# An antibody Fv against a Seleniivibrio gamma-glutamylcyclotransferase family protein

The starting design is an antibody Fv that sits mainly by its heavy chain on the strands and loops of its target, a gamma-glutamylcyclotransferase family protein from Seleniivibrio.

Target sequence: MKKIFVYGSLMSGLDTDGNMNGAKLVHADCRTLHKYAMYIYEDYPFIFEGRSNYQIKGELYEVPADVLKHLDAYEGDFYFRKLAEIECGEETVSAFVYFGRGHFFGMKEVKGGDYRAFRGKDGN

Starting design: VH: QVQLVQSGPEVKKPGASVKVSCKASGYDILYEYMSWVRQAPGQGLEWLGWILALFRKTNYAQKFQGRVTMTTDTSTSTASMELRSLRSDDTAVYYCARTEVSSLLSGGDVMAIGFDPWGQGTLVTVSS VL: DIQMTQSPVSLSASVGDRVTITCRASQSIGSNLNWYQQKPGRAPKLLIYYASNLHTGGPSRFSGRGSETEFSLTISSLQPEDFATYYCQQDSVDLSTFGQGTKLEIK

Binder residues are marked HC (heavy chain) or LC (light chain) and numbered sequentially along each chain. All structures are predicted, and each effect reflects a computed assessment of the interface rather than a measurement.

CDR-H1 lies against target D77 and R101, while CDR-H2 covers the aromatic rings of target Y41, F78 and F104. CDR-H3 reaches across target Y39, R51 and H103, and both chains touch target F105. Each variant is built on, and compared with, the best design so far: the incumbent.

## HC F55M

HC F55, in CDR-H2, rests on target Y41, F78 and F104. With methionine there, the variant ranks about the same and is not kept. Methionine touches the same three rings, so a flexible hydrophobic chain seems an adequate substitute, although two CDR-H3 contacts lapse.

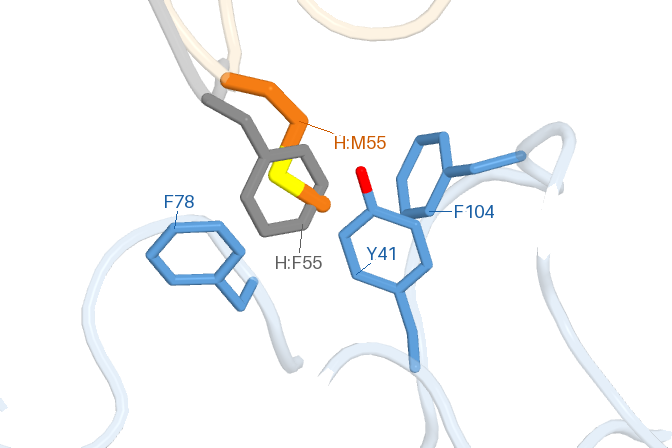
HC F55M beside target Y41, F78 and F104, with the old side chain gray, the new one orange and target residues blue. Here and below, any dashes link polar atoms that lie close in one sampled model; the text goes by what most predictions agree on, which may be fewer bonds.

## HC Y31H

In CDR-H1, HC Y31 lies against target D77 and R101, hydrogen-bonding to R101 and the D77 backbone. Histidine brings a large predicted loss. The complex can no longer be modelled confidently, perhaps because the shorter side chain cannot bridge those partners.

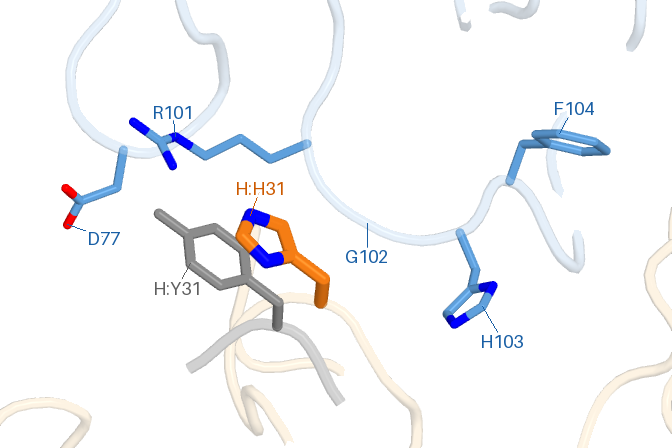
HC Y31H near target D77, R101 and G102.

## HC Y33W and HC A112Y

HC Y33 touches target F104 and F105 and hydrogen-bonds to the latter's backbone, while HC A112 also meets target F105. Enlarging both makes predicted binding much weaker. No reliable pose emerges; crowding is plausible, but neither change can be blamed alone.

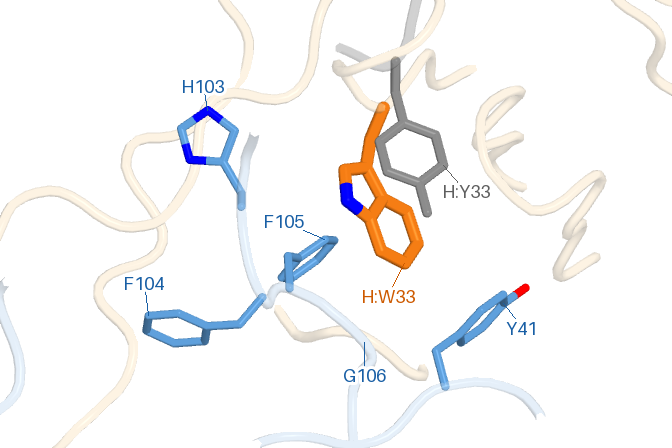
HC Y33W beside target F104 and F105.

## HC G107D and HC G108N

In CDR-H3, HC G107 grazes target E109, and the HC G108 backbone hydrogen-bonds to target Y39. The double variant ranks far worse. Its placement is uncertain, possibly because the loop needs glycine's small size or backbone freedom at one or both positions.

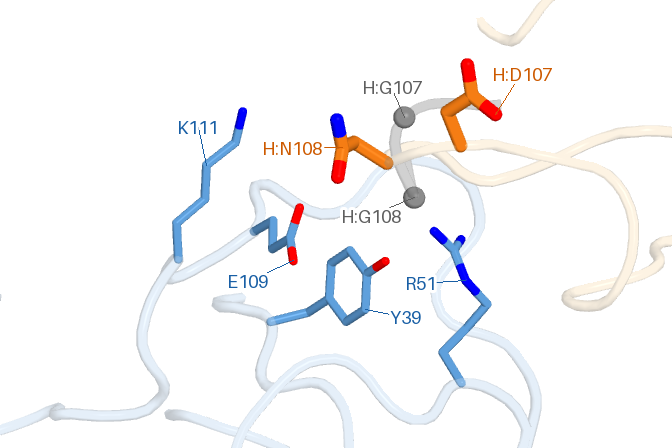
HC G107D and G108N near target Y39, R51 and E109.

## LC V93Y

LC V93, in CDR-L3, touches target F105. Tyrosine leaves the ranking essentially level, so valine stays. The ring meets the same residue and apparently adds little, while the HC L105 backbone loses its bond to target R51.

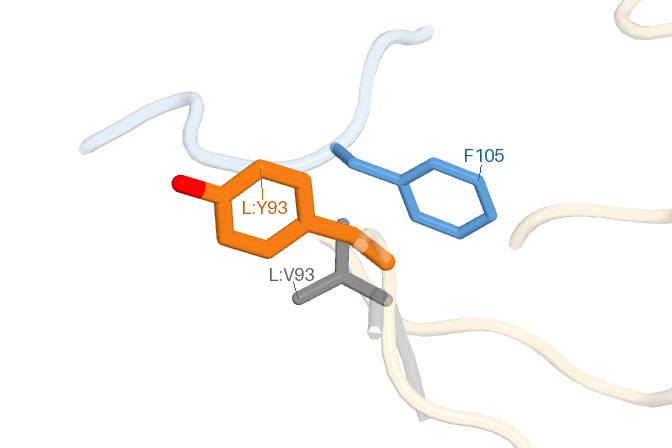
LC V93Y beside target F105.

## HC Y33H and HC L105E

HC Y33 contacts target F104 and F105, and HC L105 hydrogen-bonds through its backbone to target R51. With histidine and glutamate in their places, the modelled interface improves greatly, and this variant becomes the incumbent.

HC H33 retains only its packing on target F105, and HC E105 merely brushes target G50 and R51. Elsewhere, HC L52, F55 and V101 gain contacts with target Y41, Y44 and F104, respectively. The Fv may settle more closely onto the aromatic surface, though the two changes' contributions cannot be separated.

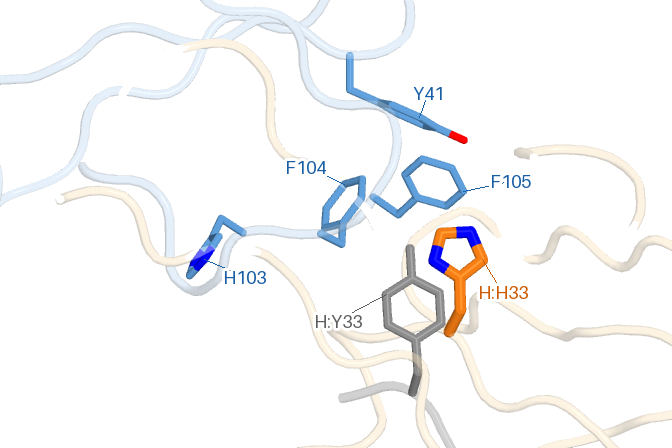
HC Y33H near target Y41, F104 and F105.

## HC D109H

In the new incumbent, HC D109 of CDR-H3 forms a salt bridge with target K108 and a hydrogen bond to the target E109 backbone. Histidine ranks far worse. It still lies against the lysine but makes neither polar interaction, which probably explains the loss.

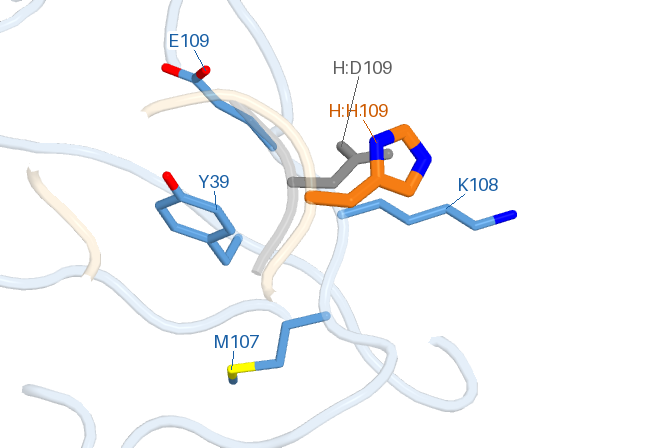
HC D109H beside target K108 and E109.

## HC Y31V and HC L104N

HC Y31 hydrogen-bonds to target D77 and R101, while HC L104 nestles against target Y39, F48 and H103. Replacing both produces a large predicted loss. Valine touches target R101 and G102 without either hydrogen bond, and asparagine gives up target Y39 and F48. Either deficit could contribute.

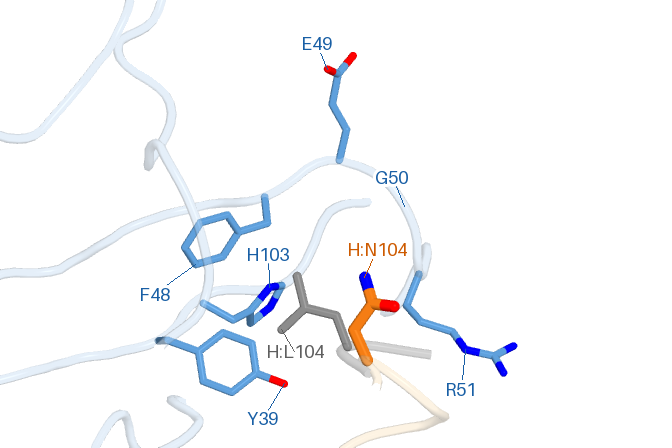
HC L104N near target Y39, F48, R51 and H103.

## HC F55P

HC F55 now contacts target Y41, Y44, F78 and F104. On changing it to proline, the modelled interface deteriorates sharply. There is no dependable pose, but proline probably fails to fill this aromatic patch and may distort CDR-H2.

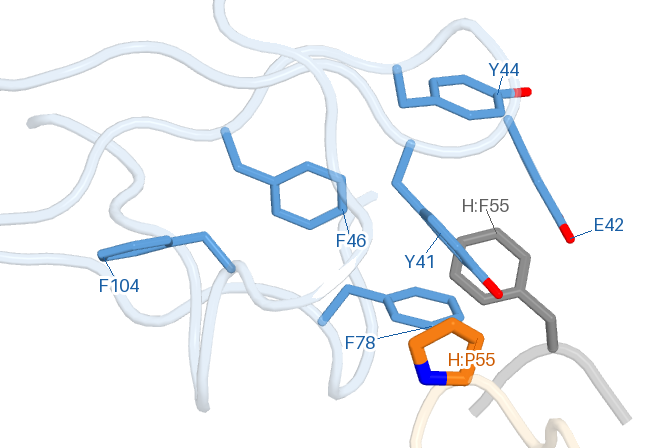
HC F55P among target Y41, Y44, F78 and F104.

## HC L104Y

This change affects only the leucine lying on target Y39, F48 and H103. Predicted binding is weaker. Tyrosine keeps those partners and adds packing on target R51, yet HC Y31 loses its bond to target R101. The extra bulk may shift how the Fv sits.

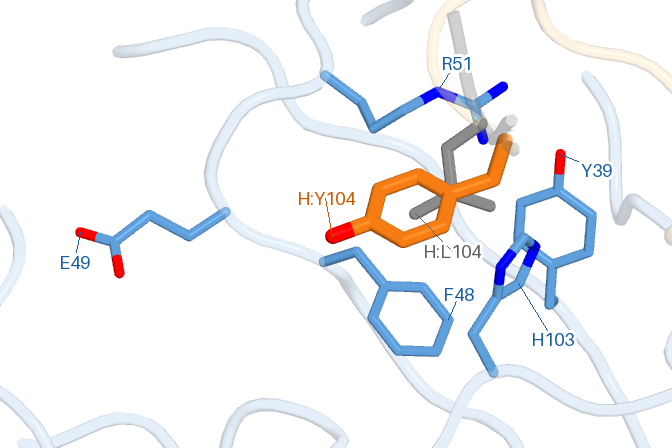
HC L104Y beside target Y39, F48, R51 and H103.

## HC A112F

HC A112, in CDR-H3, offers target F105 just a methyl group. The phenylalanine variant ranks worse. It finds no new partner, and HC V101 loses contact with target H103. As the earlier tyrosine variant also suggests, space here may be limited.

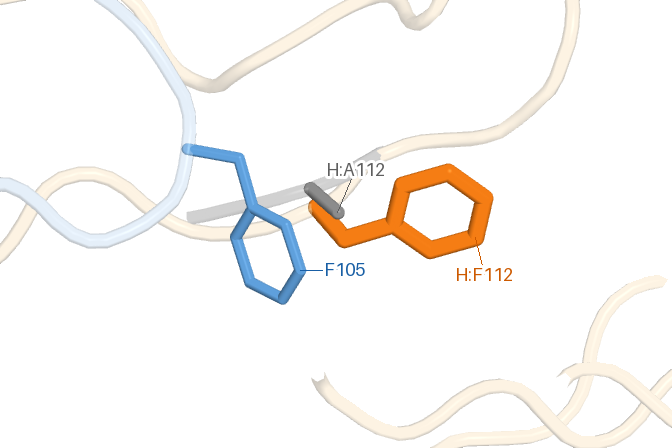
HC A112F next to target F105.

## HC D109E

Glutamate lengthens the acidic side chain that bonds to target K108 and the target E109 backbone. The result is a predicted loss. Both polar interactions disappear, and nearby backbone bonds rearrange. Taken with the histidine result, this suggests that reach matters as well as charge.

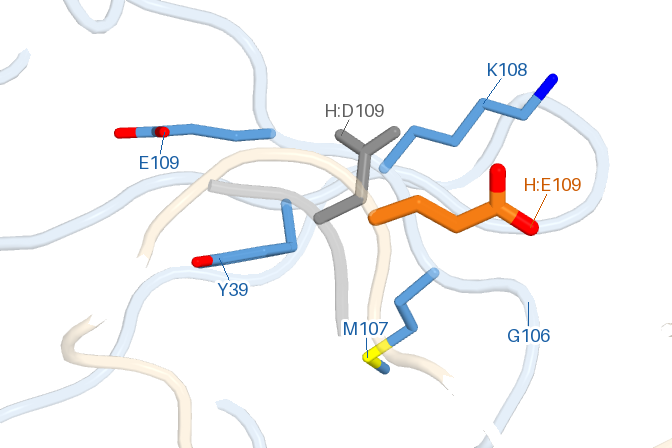
HC D109E near target Y39, K108 and E109.

## HC F55R

Arginine replaces the ring seated among target Y41, Y44, F78 and F104. Predicted binding is far weaker, and the binder cannot be placed with confidence. Since methionine is tolerated in the starting design, the likely problem is charge in a hydrophobic site.

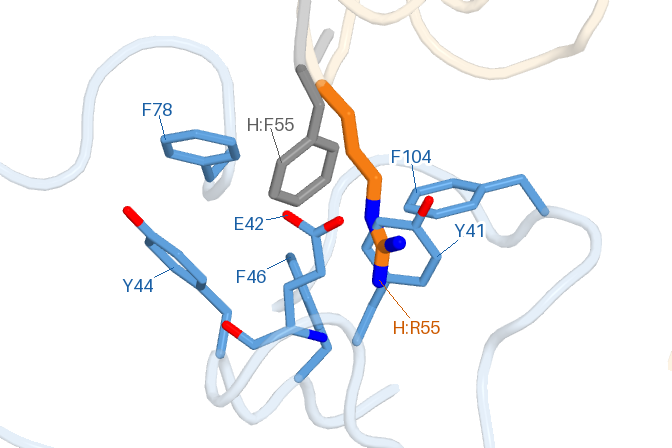
HC F55R, laid onto the incumbent's pose, among target Y41, Y44, F78 and F104.

## HC L104V

Besides touching target Y39, F48 and H103, HC L104 makes a backbone hydrogen bond to target R51. With valine, the modelled interface deteriorates. That bond and the target F48 contact vanish, as do two neighbouring contacts with target H103. Valine seems too short, where tyrosine seems too bulky.

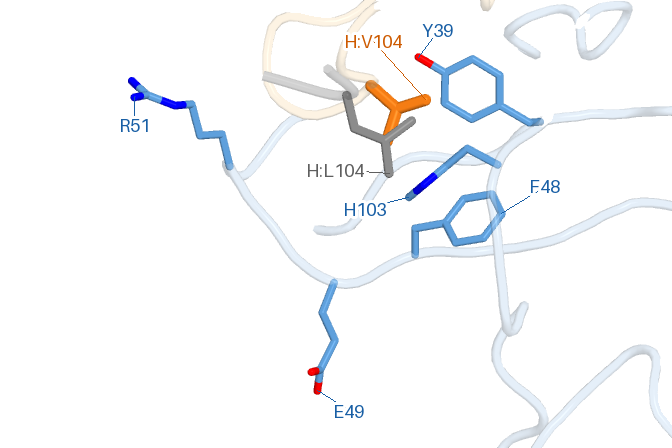
HC L104V near target Y39, F48, R51 and H103.

## HC G107P

HC G107 only skims target Y39, R51 and E109. Proline here ranks far worse. No trustworthy pose is available, but both variants that remove this glycine fit the idea that it allows the loop to take its shape.

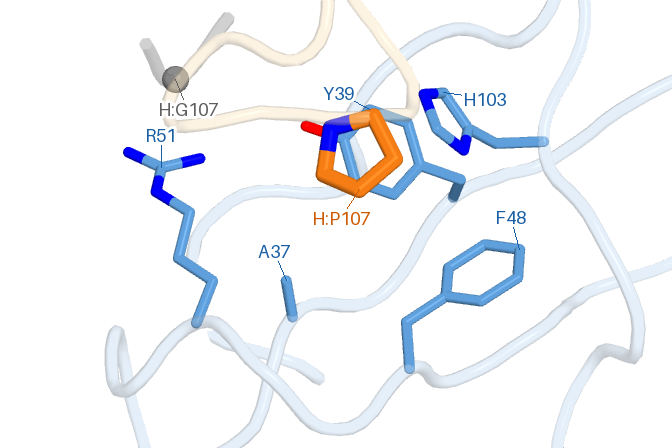
HC G107P, laid onto the incumbent's pose, near target Y39, F48 and R51.

## LC S96W

LC S96, in CDR-L3, has no consistent target contact. Tryptophan gives a predicted gain and is carried forward. It takes over from LC V93 against target F105, while HC F55 gains contact with target E42. The broad indole probably covers the target ring better.

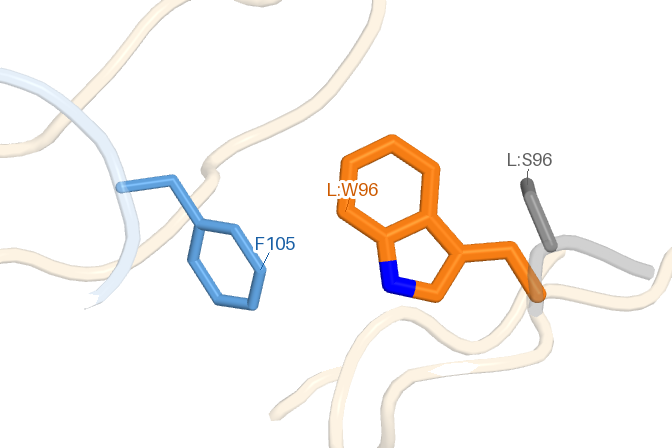
LC S96W beside target F105.

## HC V101S

HC V101, in CDR-H3, rests against target H103, F104 and F105. Serine makes predicted binding stronger and joins the incumbent. It gives up the histidine contact but keeps both phenylalanines and hydrogen-bonds to the backbone of target F105, a residue HC T99 now touches too. Satisfying that backbone with a small hydroxyl is the likely benefit.

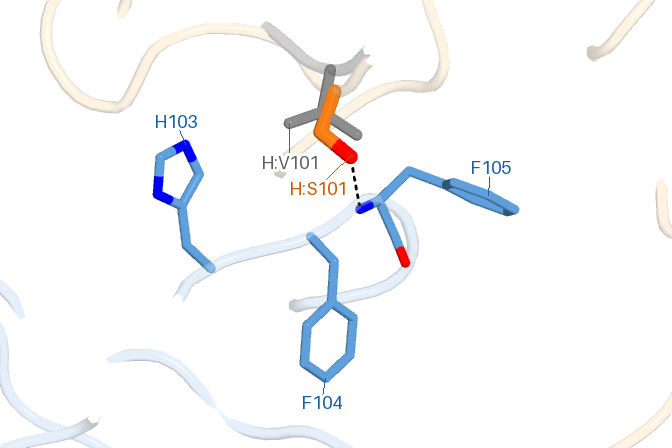
HC V101S beside target H103, F104 and F105.

## The final design

The best design carries HC Y33H, V101S and L105E together with LC S96W. It ranks far better than the start, and its interface is confidently predicted.

Final sequence: VH: QVQLVQSGPEVKKPGASVKVSCKASGYDILYEHMSWVRQAPGQGLEWLGWILALFRKTNYAQKFQGRVTMTTDTSTSTASMELRSLRSDDTAVYYCARTESSSLESGGDVMAIGFDPWGQGTLVTVSS VL: DIQMTQSPVSLSASVGDRVTITCRASQSIGSNLNWYQQKPGRAPKLLIYYASNLHTGGPSRFSGRGSETEFSLTISSLQPEDFATYYCQQDSVDLWTFGQGTKLEIK

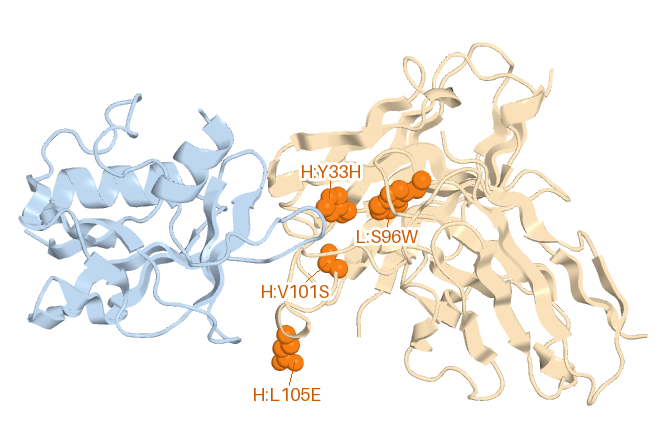
The final complex, with the target pale blue, the binder pale orange and side chains that differ from the start as orange spheres.

## What this target wants

The predictions favor close, uncrowded packing around target F104 and F105: a broad aromatic at LC 96, a small hydrogen-bonding residue at HC 101 and alanine at HC 112. Histidine at HC 33 also sits here, though its benefit is seen only together with HC E105.

Two aromatic patches call for hydrophobic partners. HC 55 suits phenylalanine or methionine against target Y41, F78 and F104, and HC 104 suits leucine against target Y39 and F48. Among the polar contacts, the models prefer tyrosine at HC 31 for target D77 and R101, and aspartate at HC 109 for target K108 and E109.

They disfavor proline or arginine at HC 55, a ring at HC 112, and replacing the glycine pair at HC 107 and 108. Even conservative changes at HC 104 and 109 weaken predicted binding, so side-chain length deserves as much attention as chemical class.